# A minibinder against a Catalimonadaceae RES family NAD+ phosphorylase

The surface covered by the binder consisted of a helical stretch rich in aromatic residues and the surrounding loops, which carried glycines, prolines and charged side chains. It belonged to a RES family NAD+ phosphorylase from Catalimonadaceae. All structures and binding outcomes here were computed, and none was measured.

Target sequence: MYIYRLCKAQFTALDGYGAFLYGGRWNLPGKAVVYTAENRALAALEFLVGVEHHRQLGELTMLTIEVPDNVKKETIGIKNLPDGWWEFPAPQSVARLGEAWLEKGKFCVLKVPSVHIPDEYNYLINPRHPDFGKISVAEQKPFGFDHRLMR

Starting minibinder, 67 residues: MTEKERIRELRVEKVLKYIRENYGDTSYFSDEILREAAEDMVSIIMDGNSPYPLSEEIKKKIIKAIN

Computed backbone of the complex, before any changes:
Amino acid sequence: MYIYRLCKAQFTALDGYGAFLYGGRWNLPGKAVVYTAENRALAALEFLVGVEHHRQLGELTMLTIEVPDNVKKETIGIKNLPDGWWEFPAPQSVARLGEAWLEKGKFCVLKVPSVHIPDEYNYLINPRHPDFGKISVAEQKPFGFDHRLMR
Amino acid sequence: MTEKERIRELRVEKVLKYIRENYGDTSYFSDEILREAAEDMVSIIMDGNSPYPLSEEIKKKIIKAIN
Repeated sequence: MYIYRLCKAQFTALDGYGAFLYGGRWNLPGKAVVYTAENRALAALEFLVGVEHHRQLGELTMLTIEVPDNVKKETIGIKNLPDGWWEFPAPQSVARLGEAWLEKGKFCVLKVPSVHIPDEYNYLINPRHPDFGKISVAEQKPFGFDHRLMR
Repeated sequence: MTEKERIRELRVEKVLKYIRENYGDTSYFSDEILREAAEDMVSIIMDGNSPYPLSEEIKKKIIKAIN
């Protein structure tokens, strides 16, 4: 399957460095996790929401990431999420679900609903899982937002 | 080395200590990687440029550790 990550062109490694440093909705600071989206539009939307200075984005690249069928995934369905999982800032109960996935260590990938488009998914990758070596960047393409989104 | 660079290095060392004391098991990462993390956190607090915002709770703790 293919999943997508929009990033600055100089920071294309799938090392989970940003999530380690700052945490995310699904992990606490101190855990390396790679956040991806099921499609390019979702990756772009989620990147744009997270930036403070839209006019200073610099050069971006869209990563197409291949996850082979023999890489198993854990899934958390929206029915199994705590009330308020969609809030900002995210409740710690949501991050602890991701922490439990990391602590179990059974699955390289965690499939979760996107908070922005709940019928679509984010795919979290544990870069320390033994199966991570099976995941690859299939394509990198320059990406630019339409200037009307940069207002 | 300028005074600004020296102050920045001192802040990096303080943030690095904060990470080692507060981020659970950091043995997964090399000292080089942890130092890079500390440098990034100092840059965010001092310069405000990152696609990765810190939570206000973490910002407050890092500011306290720097000061």

Each step applied one or more substitutions to the parent sequence, meaning the best design up to that point, and was compared with it.

## Binder loops and helix 2

Step 1 made Pro51→Glu in a binder loop, and predicted engagement with the target stayed about level. Neither version could be placed reliably on the target, so there were no trustworthy contacts to compare. Pro51 was retained.

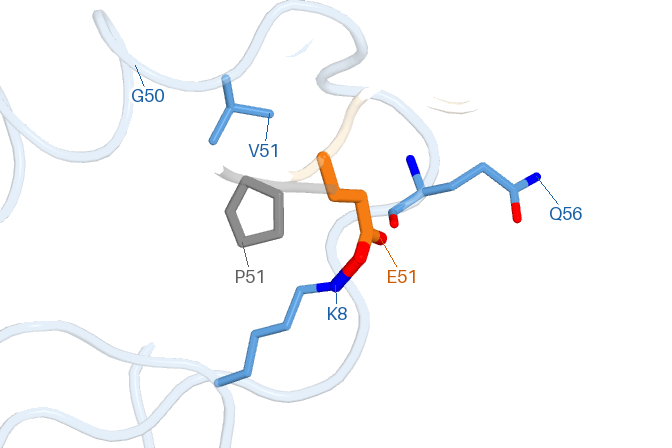
Pro51→Glu near target Lys8, Gly50, Val51 and Gln56, with the old side chain gray, the new one orange and target residues blue. Only one of the repeated predictions is pictured each time, with dashes for its possible hydrogen bonds; the text goes by what most predictions agree on, which may be fewer bonds.

Step 2 compared Leu34→Arg, in binder helix 2, with the parent sequence, and the computed outcome was negative for binding. A hydrophobic side chain became a long, charged one, but with both binding modes uncertain, contacts could not explain the decline. Leu34 stayed.

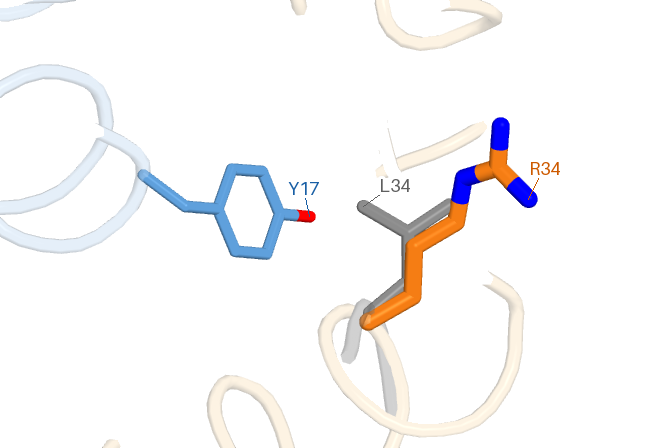
Leu34→Arg near target Tyr17, with the old binder superimposed on the new pose.

Step 3 evaluated Gly24→Glu, in the loop before helix 2, which greatly helped predicted binding. The binder, previously without a dependable placement, now settled onto the target. Glu24 lay against target Lys31 and formed a salt bridge with it, while its backbone hydrogen-bonded to that of target Gly30. These interactions plausibly anchored the loop and outweighed any repulsion from nearby target Glu99. The variant became the parent sequence.

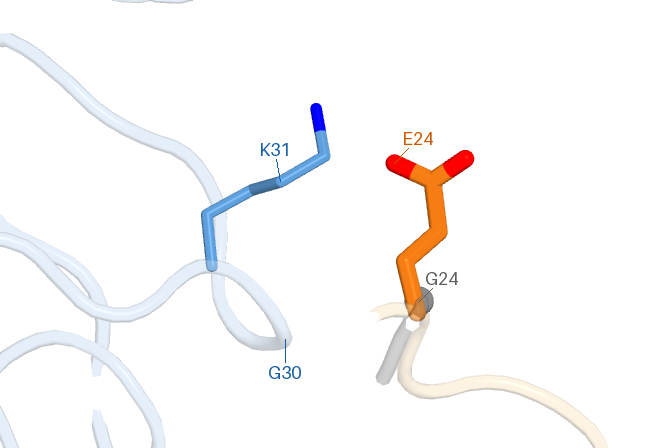
Gly24→Glu with target Gly30 and Lys31, the old binder overlaid on the new pose.

Step 4 introduced Ile33→Pro in helix 2, and the modelled verdict was strongly destabilizing for binding. Ile33 had rested against target Tyr17, whereas the proline variant had no well-defined position on the target. Proline lacks the backbone amide hydrogen used in helical bonding, so it may have disturbed the helix as well as removing a hydrophobic contact. It was discarded.

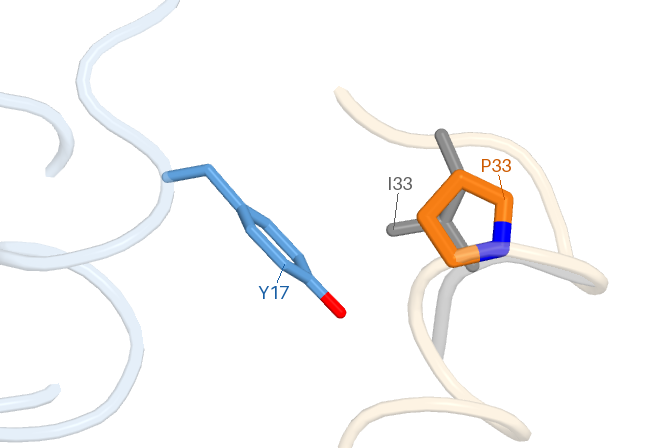
Ile33→Pro beside target Tyr17.

## The binder loop facing target Phe20 and Arg128

With Ser27→Asp in step 5, predicted engagement with the target intensified. The loop serine had only grazed target Arg128, while aspartate formed a salt bridge with it. A carboxylate complements arginine's positive guanidinium group, which probably explained the gain. Asp27 joined Glu24 in the parent sequence.

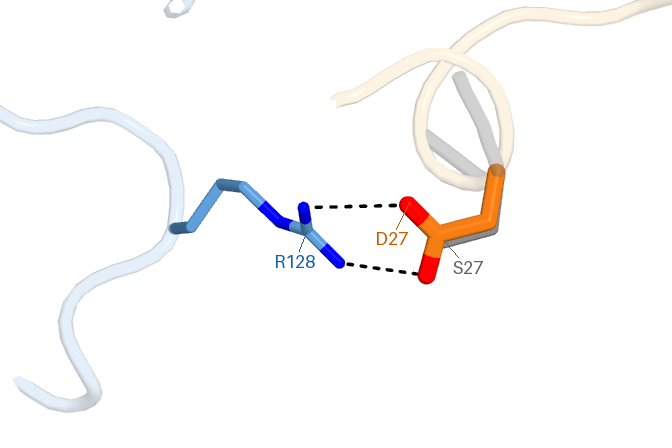
Ser27→Asp beside target Arg128.

Step 6 set two loop substitutions, Tyr23→Met and Phe29→Tyr, against the parent sequence, with a negative result for computed binding. Binder Tyr23 had contacted target Phe20, Leu21, Pro29 and Gly30 and hydrogen-bonded to the Leu21 backbone. Methionine reached only Phe20 and Gly30. Binder Tyr29 preserved phenylalanine's packing against target Asp15, Tyr17, Phe20 and Ala32, and added hydrogen bonds to the backbone of Asp15 and Gly16. This step alone could not assign the loss to either substitution, and the pair was dropped.

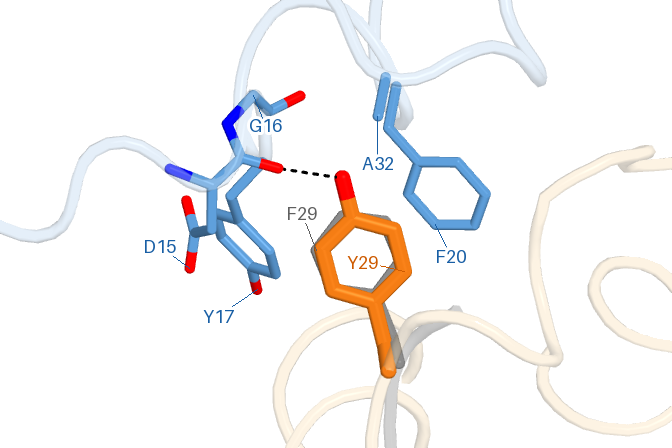
Phe29→Tyr from the paired substitution, among target Asp15, Gly16, Tyr17, Phe20 and Ala32.

Step 7 evaluated Tyr23→Met alone, which hurt predicted binding. The contacts with target Leu21 and Pro29 again disappeared, including the hydrogen bond. Methionine is hydrophobic but has neither a broad ring nor a hydroxyl, and it apparently could not replace them here. This substitution was enough to account for the preceding decline, and Tyr23 was kept.

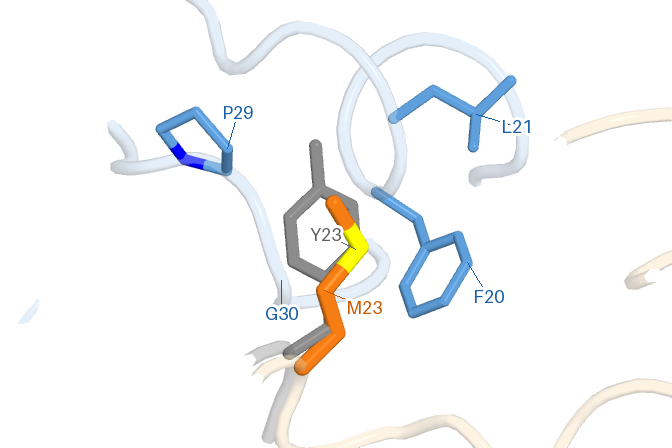
Tyr23→Met with target Phe20, Leu21, Pro29 and Gly30.

Step 8 isolated Phe29→Tyr, and the computed verdict was neutral for binding. The ring kept its neighbours, and the hydrogen bonds to the backbone of target Asp15 and Gly16 reappeared. A hydroxyl gives up bonds to water on entering an interface, so the new bonds may only have repaid that cost. The parent sequence kept Phe29.

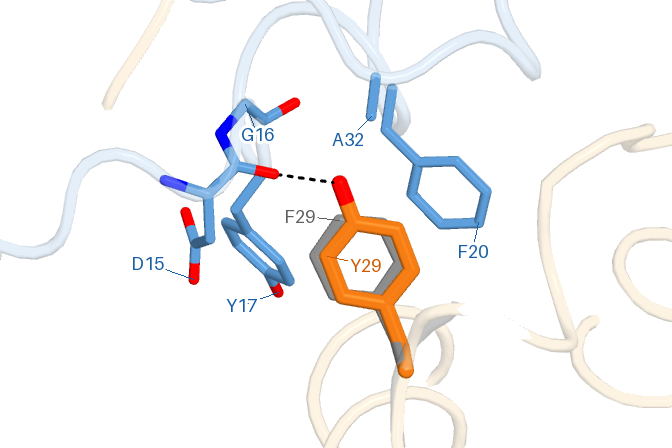
Phe29→Tyr alone, with target Asp15, Gly16, Tyr17, Phe20 and Ala32.

Under Asp25→Ile in step 9, expected engagement with the target faded sharply. In the binder loop, Asp25 had fitted against target Phe20, Lys31 and Arg128, forming a salt bridge with Arg128, a hydrogen bond to the Ala32 backbone and a main-chain hydrogen bond with Gly30. With isoleucine, no reliable complex emerged. A branched hydrocarbon cannot supply the carboxylate's polar interactions, which probably helped hold the loop in place. Isoleucine was rejected.

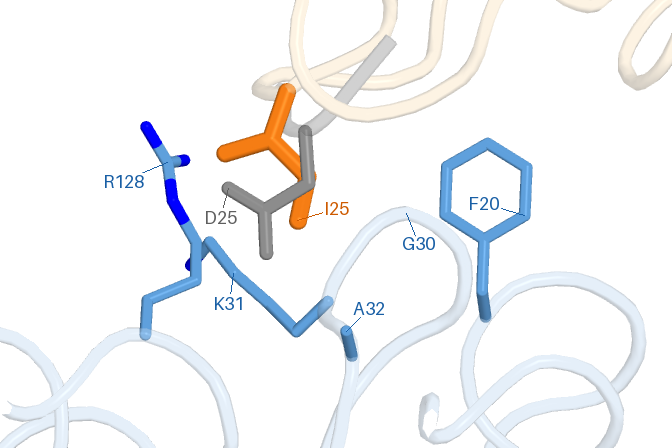
Asp25→Ile among target Phe20, Gly30, Lys31, Ala32 and Arg128.

Step 10 compared Asp25→Glu with the parent sequence, and the modelled outcome was negative for binding. Glutamate preserved the hydrogen bonds with target Gly30 and Ala32 and still lay against Lys31 and Arg128, but lost the salt bridge and the Phe20 contact. Packing of binder Glu24 against target Lys31, and of binder Thr26 against target Phe20, also lapsed. Since the charge was unchanged, the extra methylene seemed to spoil the fit. Asp25 remained.

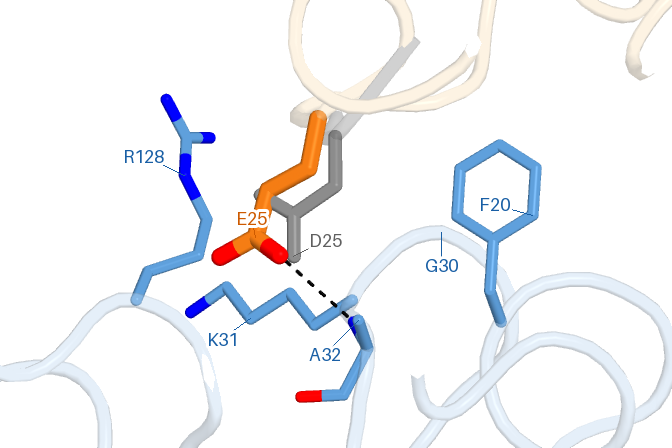
Asp25→Glu with target Phe20, Gly30, Lys31, Ala32 and Arg128.

## The loop and helix 2 around target Tyr17

Step 11 assessed the loop substitution Tyr28→Lys, which weakened predicted binding. Tyrosine had spanned target Asp15, Ala32, Pro127 and Arg128, while lysine met only Arg128. Farther away, binder Asp40 and the backbone of binder Ala37 lost their hydrogen bonds to target Tyr17. Lost contacts, a positive charge beside arginine, or both could have been responsible. Lysine was not carried forward.

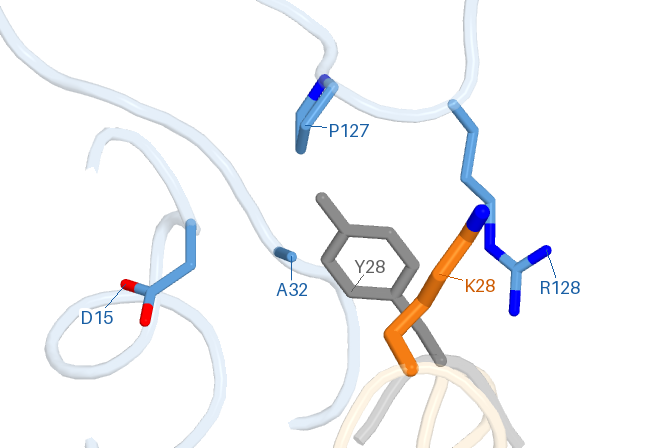
Tyr28→Lys with target Asp15, Ala32, Pro127 and Arg128.

Step 12 placed Met41→Glu in helix 2, and the predicted verdict was severely destabilizing for binding. Methionine had leaned on target Leu21. Glutamate merely brushed target Tyr22, and the hydrogen bond from binder Asp40 to target Tyr17 was lost. This hydrophobic patch probably offered little compensation for drawing a carboxylate out of water. Met41 was retained.

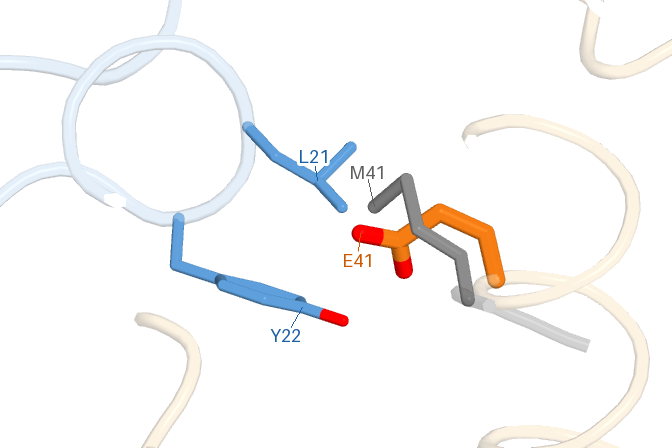
Met41→Glu beside target Leu21 and Tyr22.

With Tyr28→Leu in step 13, modelled engagement remained roughly steady. Like lysine, leucine kept only the contact with target Arg128, and binder Ala37 and Asp40 lost their hydrogen bonds to target Tyr17. This time, binder Met41 gained packing against target Tyr22. The shared losses were therefore unlikely to explain the lysine result alone, and leucine's lack of charge or the added packing may have made the difference. Tyr28 stayed in the parent sequence.

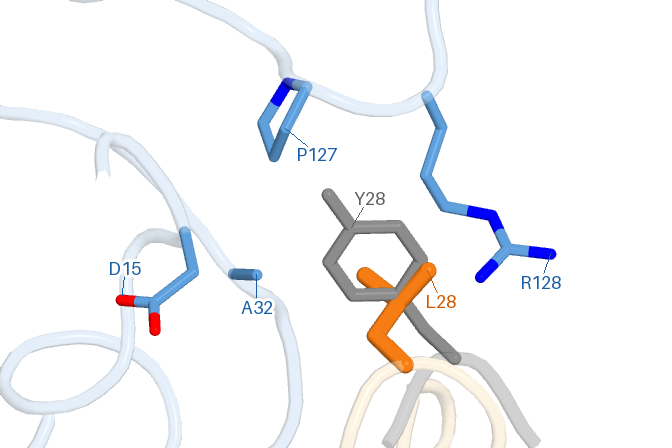
Tyr28→Leu with target Asp15, Ala32, Pro127 and Arg128.

Step 14 combined Tyr23→Met with Tyr28→Leu, and binding was computed to be weaker than for the parent sequence. Met23 gave up target Leu21 and Pro29, Leu28 held only target Arg128, and the bonds from binder Ala37 and Asp40 to target Tyr17 were again absent. The result matched the single substitutions, suggesting that methionine imposed a cost that leucine did not offset. Neither was adopted.

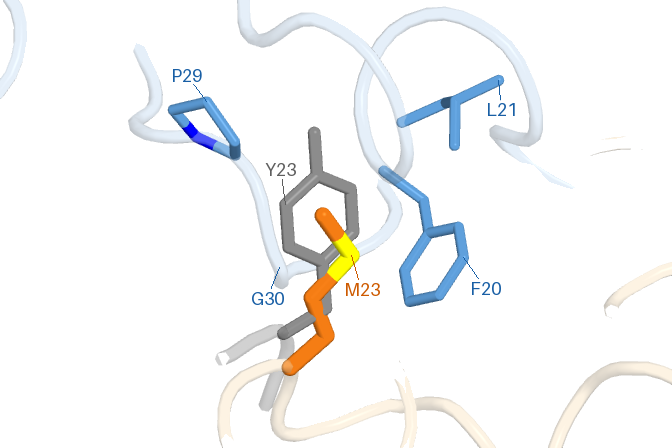
Tyr23→Met, made together with Tyr28→Leu, beside target Phe20, Leu21, Pro29 and Gly30.

Step 15 evaluated Asp25→Ser in the loop with Asp40→Asn in helix 2, which badly hurt predicted binding. Serine kept the target Phe20 contact and the main-chain bond with Gly30, and added a hydrogen bond to the Gly30 backbone. However, it lost Lys31, Ala32 and Arg128, salt bridge included. Asn40 only skimmed target Tyr17, to which aspartate had hydrogen-bonded. Earlier results made position 25 the likelier cause, although neither substitution was isolated. Both aspartates were kept.

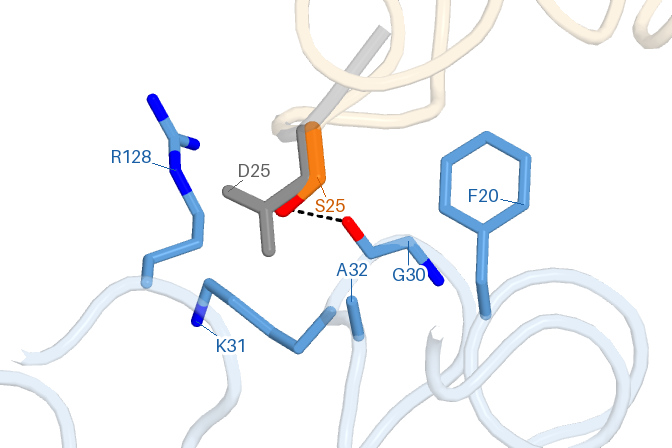
Asp25→Ser among target Phe20, Gly30, Lys31, Ala32 and Arg128.

## The surface near target Tyr22 and Gly50

Step 16 repeated Pro51→Glu, now on a parent sequence carrying Glu24 and Asp27, and the computed verdict was neutral for binding. The loop proline had made glancing contact with target Lys8, Gly50 and Val51, while glutamate formed a salt bridge with Lys8. Competition from water, or the loss of proline's rigidity, may have cancelled the benefit of that ion pair. Pro51 remained.

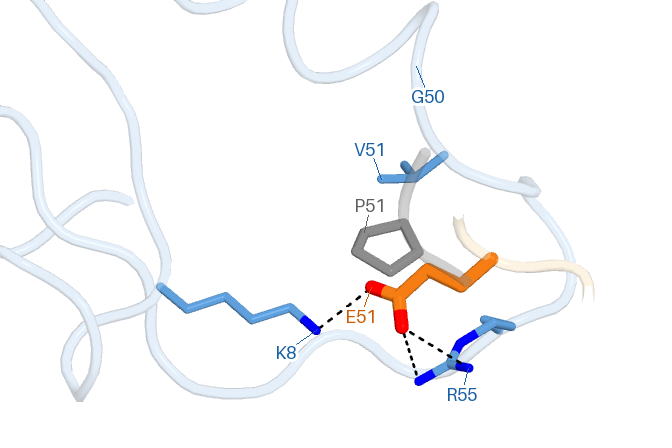
Pro51→Glu near target Lys8, Gly50, Val51 and Arg55.

Step 17 made Asp40→Ala and Ile44→Asp in helix 2, and predicted engagement changed little. Position 40 exchanged its hydrogen bond to target Tyr17 for a faint contact with target Tyr22. Position 44, previously against Tyr22, no longer had a consistent partner. The contacts did not explain why these losses were tolerated, and the parent sequence was left unchanged.

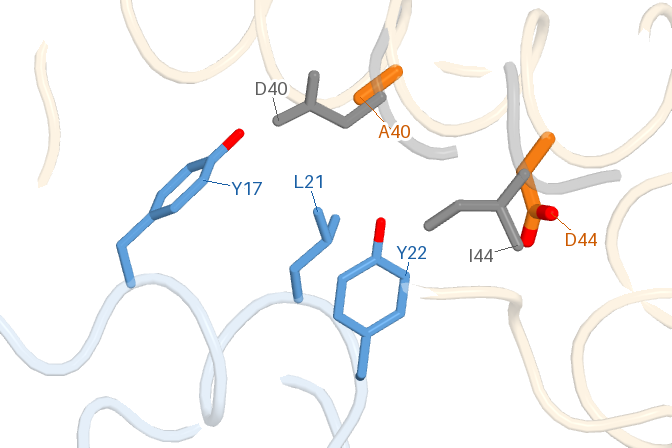
Asp40→Ala and Ile44→Asp with target Tyr17, Leu21 and Tyr22.

Step 18 compared Ser50→Gly in a binder loop, together with Ile58→Phe in helix 3, against the parent sequence, and the computed outcome was positive for binding. Serine had made no lasting target contact, while glycine lightly touched target Glu52. Ile58 had met target Pro29, and phenylalanine reached both Pro29 and Tyr22. Binder Pro51 replaced binder Tyr52 against target Tyr22, and the backbone of binder Glu36 gained a hydrogen bond to target Tyr17.

The larger ring may have filled the space better, and glycine's flexibility may have let the loop shift, but their contributions were not separated. Both entered the parent sequence.

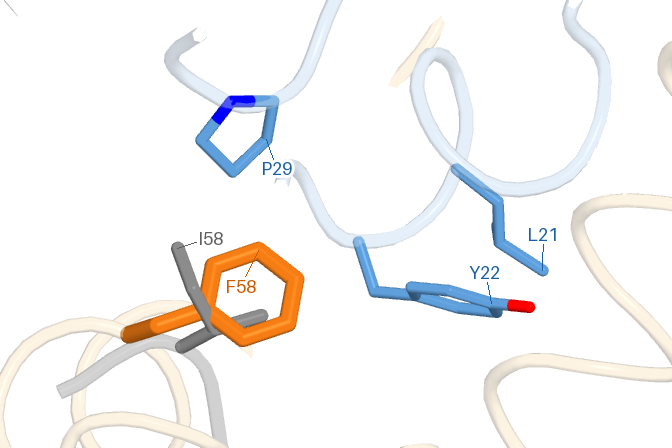
Ile58→Phe with target Leu21, Tyr22 and Pro29.

## The aromatic site beside target Asp15

Step 19 evaluated Phe29→Tyr on this updated parent sequence, where it greatly hurt predicted binding. As before, the loop tyrosine kept the packing against target Asp15, Tyr17, Phe20 and Ala32 and bonded to the backbone of Asp15 and Gly16. This time, binder Glu36 and Ala37 lost their backbone hydrogen bonds to target Tyr17, and Ala37 lost its packing there too. The same substitution had been neutral in step 8, so the interface with binder Gly50 and Phe58 may have been unable to accommodate the hydroxyl without shifting helix 2. Phe29 was retained.

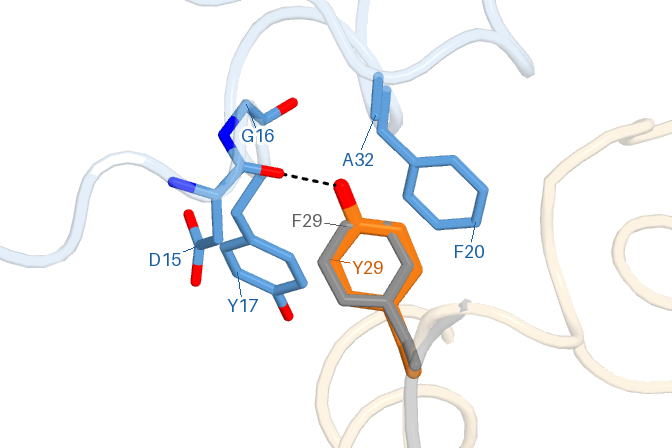
Phe29→Tyr in the binder carrying Gly50 and Phe58, with target Asp15, Gly16, Tyr17, Phe20 and Ala32.

## The whole interface

The best design came from step 18 and carried Gly24→Glu, Ser27→Asp, Ser50→Gly and Ile58→Phe. It had a confidently modelled interface and was predicted to bind far better than the starting design.

Final sequence: MTEKERIRELRVEKVLKYIRENYEDTDYFSDEILREAAEDMVSIIMDGNGPYPLSEEFKKKIIKAIN

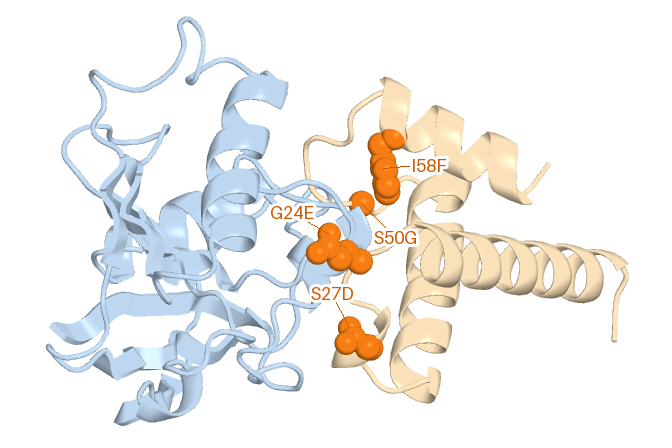
The final complex, with the target pale blue, the binder pale orange and the side chains that differ from the start as orange spheres.

The predictions favored an acidic and aromatic loop at binder positions 23 to 29. Glu24 paired with target Lys31, while Asp25 and Asp27 paired with target Arg128. Position 25 appeared to need aspartate's length as well as its charge. Tyrosine suited position 23, where it both packed and hydrogen-bonded, and phenylalanine was the safer ring at 29. Position 28 accepted tyrosine or leucine.

Along the target's helical patch, the predictions favored hydrophobic binder side chains: Ile33 against Tyr17, Met41 against Leu21 and, in combination with binder Gly50, Phe58 against Tyr22 and Pro29. Binder position 51 was more tolerant, as were 40 and 44 when changed together.

They disfavored methionine at 23, isoleucine or glutamate at 25, lysine at 28, proline at 33, glutamate at 41 and, in the starting design, arginine at 34. Extra polar contacts did not guarantee better predicted binding: the salt bridge from binder Glu51 brought no clear gain, and binder Tyr29, despite its added hydrogen bonds, was neutral in one parent sequence and very costly in another.